# Reading the interface of a minibinder for an HPt domain protein

A phenylalanine on one helix of the target offers its ring to several binder side chains at once. The target is an HPt domain-containing protein from Tenacibaculum, and its partner is an 83-residue helical minibinder. All structures and binding effects here are computed predictions; none is measured.

Target sequence: MLKNNCFHSEIVDLDFLNRNLSDDIDLYVEMISIFLTESKKKIATLKKASDEEDFTLIKEVAHFLKSSFTIMGLKSKDLLIEIEELSSQSKDIKRIKLLINLVIDNYHESIIEYERMLSCFSKNNN

Starting binder: SSKIDKEEFKEMLDELEKAVNSGNLTDEEIKKYIRDAIVLYDYLMKQFAKIEELSEEEREELHSDYSKHTDLYFRVQDLYMKL

Computed backbone of the complex, before any changes:
């Protein structure tokens, strides 16, 4: 019953996960937990690569995050597509940095939503 | 822990690749394969969580499998969103 409220967000697009994982809450929670842990590492790497203007590393990390953000419903996933494309061409470092900052902003508000969801799941199961 | 082991992962990834490349999936097959793609993704992320414990060869394989899965996932998701 209360778990239905756990599955709602105005920040993250949960439609895909809700349609596919509502019948497997353990997997849903597990995917959220792994995302929070691994994306934190990758976001830190993306910021460092941006500061160092390392196009190769930016491309590699953007490629990794593109899949994660798409599955987990983060709205900035399309920015990662552009970041990957521009960095592969070694072009437009100022635009790449702007896009990366927008990704990081969206990431931070999105992980707050997922942390709320994990807390909601834990409370309802206790 | 993981819903599947490495052998099951490789078999499911190969099956997903064949299915997506066939270009001729029913609605029920698309629903099956999108669920399989989620399970495959979970396996991959668990491997990334322990990447410090993997050999260099295992890390190369992991990155290759992740890239293949990403391509297949986007392709099957595109089909799924049209259902």
């Amino acid at each position: 019953m209360l778990k239905n409220n756990c599955f709602h967000s105005e920040i993250v697009d949960l439609d895909f996960l809700n349609r596919n994982l509502s019948d497997d809450i353990d997997l849903y929670v597990e995917m959220i937990s792994i995302f929070l842990t691994e994306s934190k590492k990758k976001i830190a790497t993306l910021k460092k690569a941006s500061d160092e203007e390392d196009f190769t590393l930016i491309k590699e990390v953007a490629h990794f995050l593109k899949s994660s953000f798409t599955i987990m419903g983060l709205k900035s996933k399309d920015l990662l597509i552009e970041i990957e494309e521009l960095s592969s061409q070694s072009k437009d470092i100022k635009r790449i940095k702007l896009l990366i900052n927008l990704v990081i902003d969206n990431y931070h508000e999105s992980i707050i939503e997922y942390e709320r969801m994990l807390s909601c799941f834990s409370k309802n199961n206790n | 822990s993981s819903k599947i082991d490495k052998e099951e992962f490789k078999e499911m990834l190969d099956e997903l690749e064949k299915a997506v490349n066939s270009g001729n999936l029913t609605d029920e097959e698309i629903k099956k394969y999108i669920r399989d793609a989620i399970v495959l993704y979970d396996y991959l992320m668990k491997q990334f969580a322990k990447i410090e414990e993997l050999s260099e060869e295992e890390r190369e394989e992991l990155h290759s499998d992740y890239s293949k899965h990403t391509d297949l996932y986007f392709r099957v998701q595109d089909l799924y969103m049209k259902l």

That phenylalanine is F16. The target's site also includes hydrophobic L27, M31, I34, F64 and I71, acidic D23, D24, E30 and E38, and the hydroxyls of S67, S68 and T70. The binder meets them mainly with helices 2 and 3. Every mutation is in the binder, and each design is compared with the running best, initially the starting sequence.

## Design 1

What does K46->S + A49->E do in helix 2?

Prediction: The design is predicted to bind much more weakly. Originally, binder K46 forms a salt bridge with target E30 and touches I34, while binder A49 grazes target E38. The variant cannot be placed reliably, but losing a cation and adding an acid near these glutamates may cause repulsion.

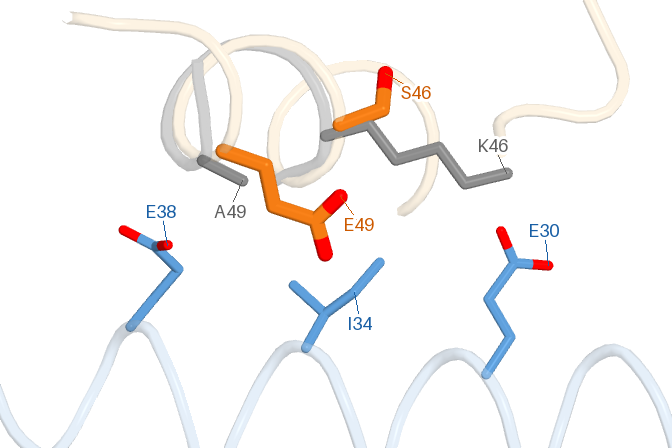
K46->S + A49->E overlaid on the earlier pose, with old side chains gray, new ones orange and target E30, I34 and E38 blue. Throughout, dashed lines are the polar contacts of just the one model drawn; the text counts only contacts that most of the models share.

## Design 2

How does Q77->Y fare in helix 3?

Prediction: Predicted affinity increases, and this becomes the running best. Glutamine hardly reaches target F16 and T70, whereas tyrosine rests against both. Its broad ring probably covers surface that the slimmer amide leaves open.

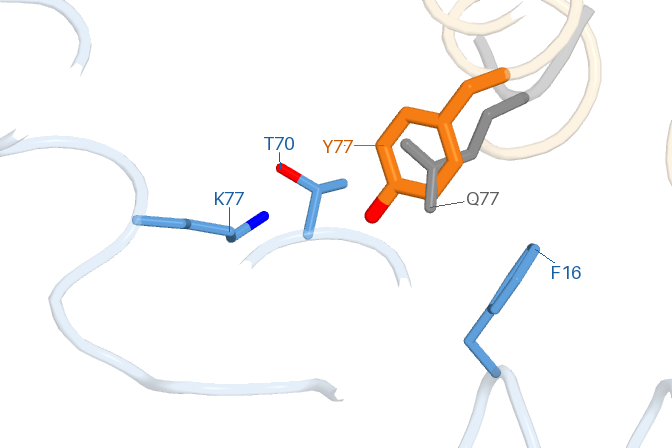
Q77->Y with target F16, T70 and K77.

## Design 3

What follows from the charge reversal K46->D?

Prediction: Predicted affinity decreases sharply. No dependable pose emerges, so the explanation is tentative: a short acid replaces the lysine that reaches target I34 and pairs with E30, plausibly turning attraction into repulsion.

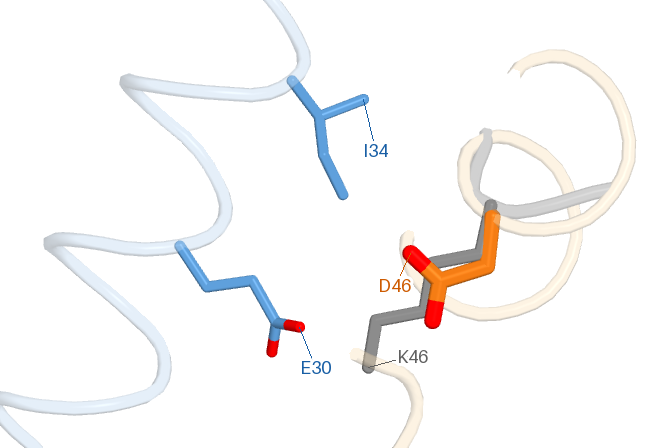
K46->D overlaid on the earlier pose, with target E30 and I34.

## Design 4

What about S1->H + D42->V?

Prediction: This pair is predicted to bind more weakly. Binder position 1 makes no lasting target contact either way. In helix 2, binder D42 touches target L27 and M31 and sits near the like-charged E30. Valine removes that charge and touches E30 and M31, but loses L27, which may contribute.

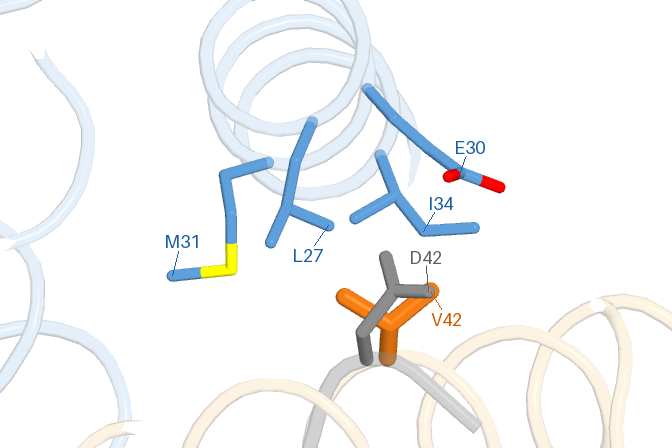
D42->V with target L27, E30, M31 and I34.

## Design 5

Does K3->E + F48->L change anything?

Prediction: Modelled affinity decreases greatly. Binder position 3, in a loop, has no steady contact before or after, and leucine in helix 2 still meets target F64. Elsewhere, binder D42 loses target M31 and binder F74 loses target S67. These modest shifts do not readily explain the drop or single out either mutation.

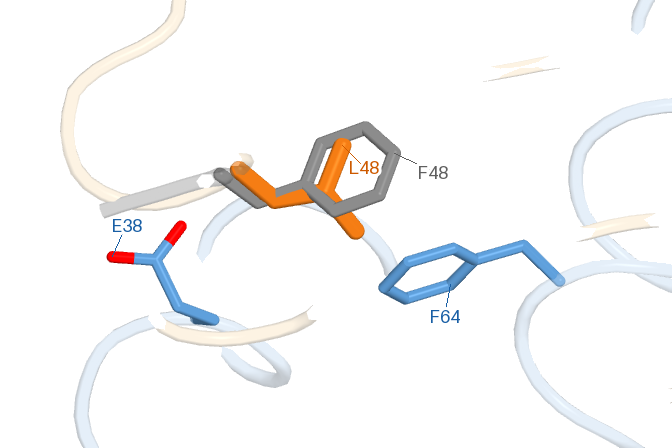
F48->L with target E38 and F64.

## Design 6

Where does D42->H lead?

Prediction: The design is predicted to bind more tightly, and H42 joins Y77 in the running best. Histidine keeps the contacts with target L27 and M31 and adds packing and a hydrogen bond with E30. A likely repulsion thus gives way to a polar partnership.

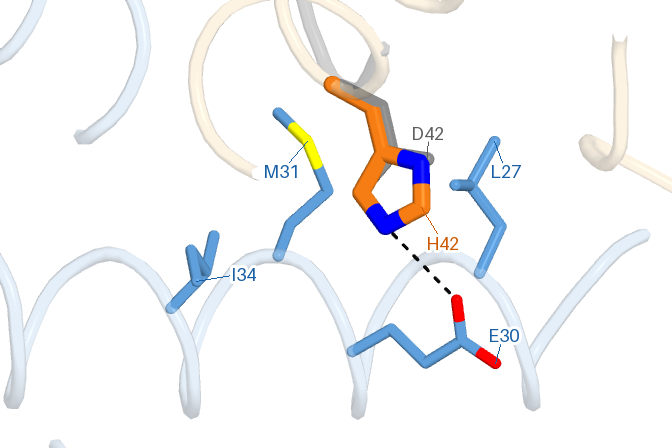
D42->H with target L27, E30, M31 and I34.

## Design 7

How does H42->V compare?

Prediction: Computed affinity decreases, so histidine stays. Valine still touches target E30 and M31 but gives up L27 and the hydrogen bond. The position appears to reward reach and polarity beyond the mere absence of negative charge.

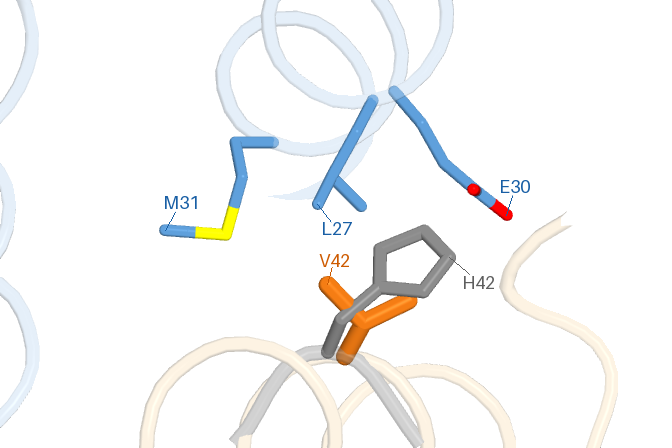
H42->V with target L27, E30 and M31.

## Design 8

What happens with I38->S + Y77->L?

Prediction: Much weaker binding is predicted. Binder I38, in helix 2, nestles among target F16, N20, L21 and M31; serine offers only a hydrogen bond to N20. Leucine at 77 keeps target F16 but loses T70. Both mutations thin the packing, and their effects cannot be separated.

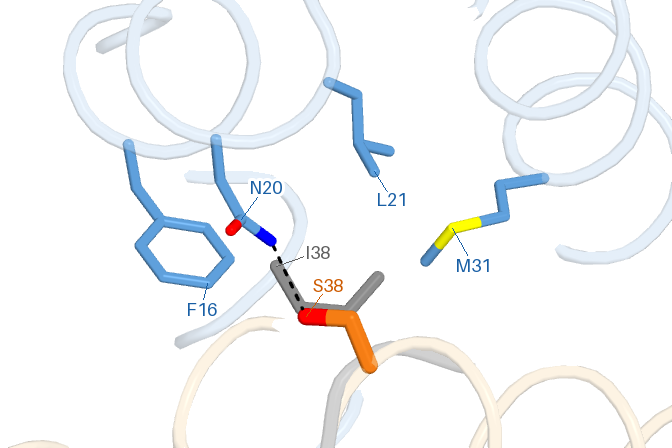
I38->S with target F16, N20, L21 and M31.

## Design 9

What should we expect from M45->H in helix 2?

Prediction: The variant is predicted to bind more weakly. Methionine spans target I34 and F64, while histidine meets only F64. A rigid, polar ring may sit awkwardly on this hydrophobic patch.

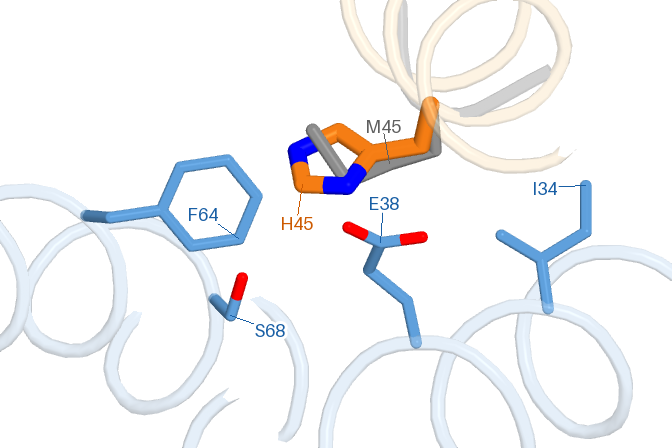
M45->H with target I34, E38, F64 and S68.

## Design 10

How does R35->T + Y77->F turn out?

Prediction: Predicted affinity decreases steeply. Binder R35, in helix 2, forms salt bridges with target D23 and D24; threonine merely brushes N20. Phenylalanine at 77 preserves packing with target F16 and T70. The lost charge pairing is the likelier cause, though the missing hydroxyl could also matter.

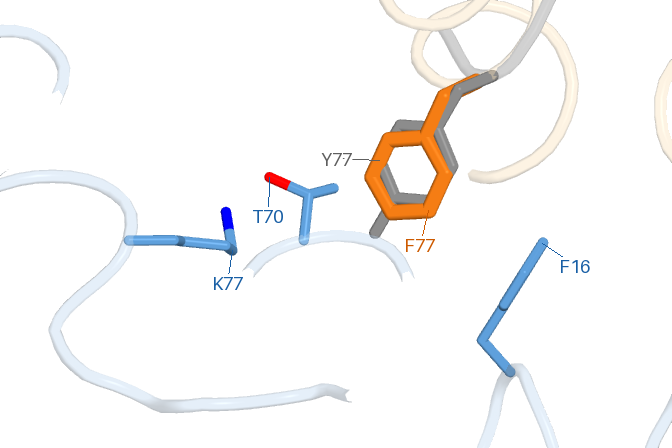
Y77->F with target F16, T70 and K77.

## Design 11

What comes of replacing two tyrosines, Y41->H + Y73->F?

Prediction: This design is predicted to bind much more tightly and becomes the running best. In helix 2, histidine keeps the hydrogen bond to target S68 and the contact with I71, but leaves M31. In helix 3, phenylalanine retains target F16 and I71 and adds S67 and T70. Binder Y66 also gains a hydrogen bond to target S67. Smaller side chains may let the helices seat better, but the credit belongs to the pair.

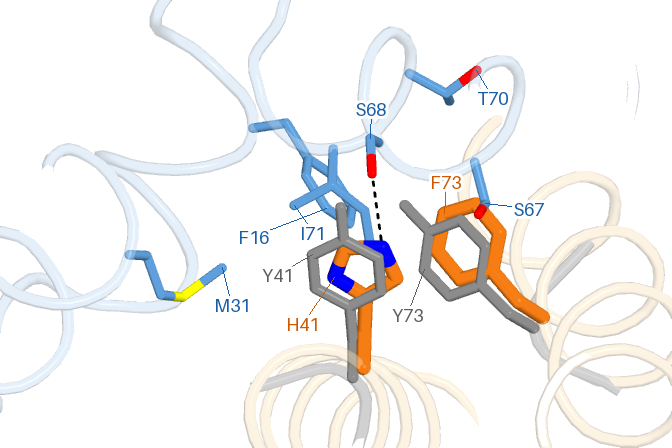
Y41->H + Y73->F with target F16, M31, S67, S68, T70 and I71.

## Design 12

What is the effect of F74->H in helix 3?

Prediction: Predicted affinity is about the same, and F74 stays. Phenylalanine lies against target K66, S67 and T70. Histidine keeps K66 and T70 and hydrogen-bonds to S67, while binder Y66 loses its own bond to that serine, perhaps an even trade.

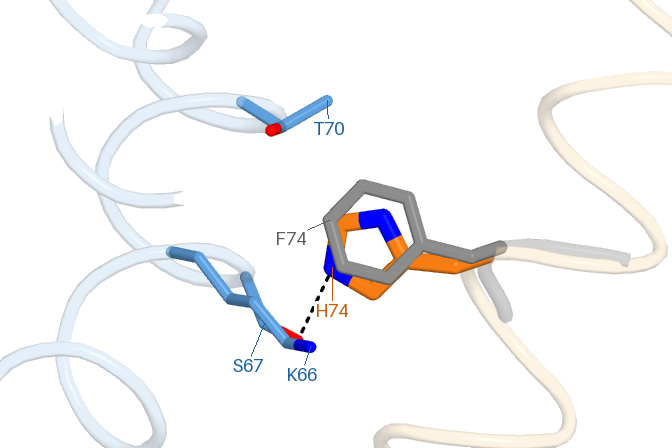
F74->H with target K66, S67 and T70.

## Design 13

And F74->Y?

Prediction: Modelled binding hardly changes, so the running best stands. Tyrosine keeps the packing and adds hydrogen bonds to target T70 and the backbone of K66 and S67, but binder F73 loses target F16. New hydrogen bonds may only repay the cost of displacing water.

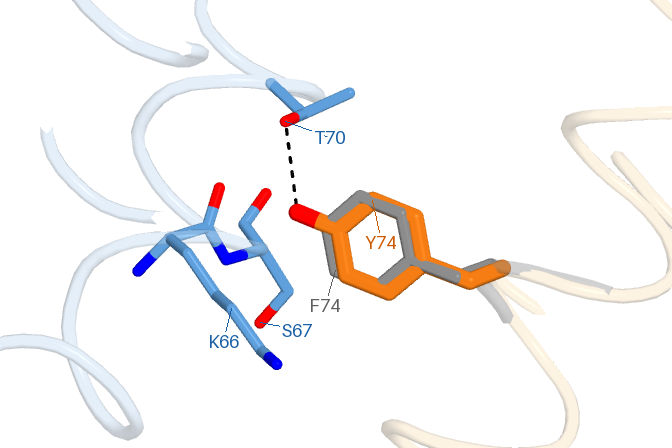
F74->Y with target K66, S67 and T70.

## Design 14

How does the interface respond to M45->S?

Prediction: Expected affinity stays roughly level, and the mutation is not kept. Methionine here contacts target I34, E38 and F64; serine only skims the first two, and binder H41 loses its bond to target S68. The contacts leave this tolerance unexplained, though it suggests that histidine's earlier penalty at 45 reflects poor fit more than lost packing.

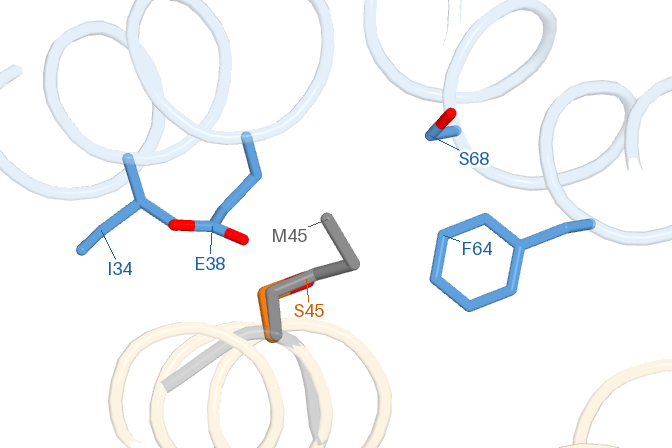
M45->S with target I34, E38, F64 and S68.

## Design 15

What does F48->I bring?

Prediction: The design is predicted to bind about as tightly, and F48 remains. Both side chains meet target F64, although binder F73 loses target S67. An aliphatic contact seems to serve as well as an aromatic one here.

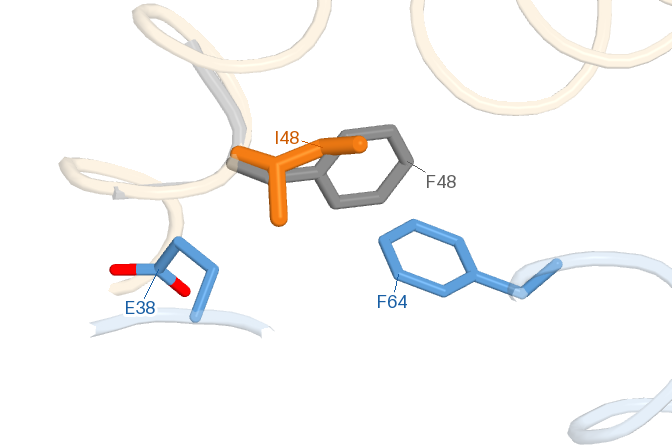
F48->I with target E38 and F64.

## Design 16

Does T70->S in the binder's helix 3 make a difference?

Prediction: Computed affinity is essentially unchanged, and threonine is retained. It touches target H63, whereas serine hydrogen-bonds to target S67. Binder H41 and Y66 lose their bonds to target S68 and S67, possibly offsetting the new one.

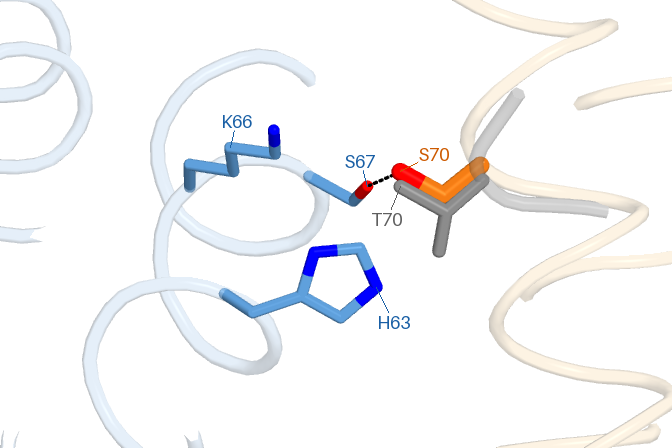
T70->S with target H63, K66 and S67.

## What the target wants

The overall best is design 11, carrying Y41->H + D42->H + Y73->F + Q77->Y. It is predicted to bind much more tightly than the start, with a confidently modelled interface.

Final binder: SSKIDKEEFKEMLDELEKAVNSGNLTDEEIKKYIRDAIVLHHYLMKQFAKIEELSEEEREELHSDYSKHTDLFFRVYDLYMKL

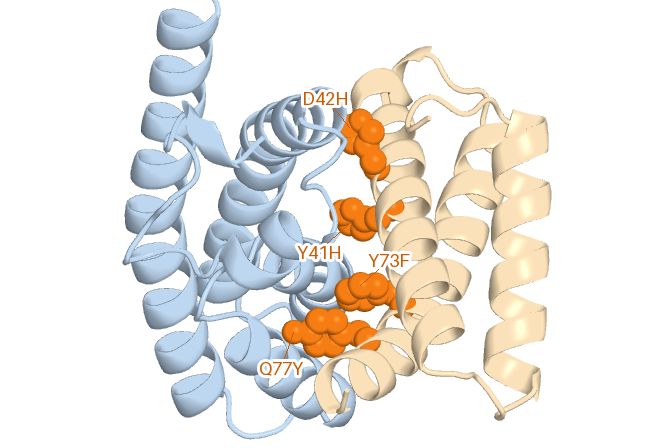
The final complex, with the target pale blue, the binder pale orange and side chains that differ from the start as orange spheres.

The predictions favor hydrophobic cover for target F16, supplied by binder I38, F73 and Y77 alongside the untested I34 and Y80. They favor histidine at binder position 42, which reaches target L27 while hydrogen-bonding to E30, and binder H41 together with F73 against the target stretch from S67 to I71. Binder positions 48, 70 and 74 tolerate the single mutations tried without clear gain, and position 45 accepts serine but fares worse with histidine.

The predictions also favor keeping binder R35 and K46 positive beside the target's acids. They argue against an acid at 46 and, less certainly because the evidence comes from paired mutations, against shrinking I38, removing R35 or adding acids at 3 and 49.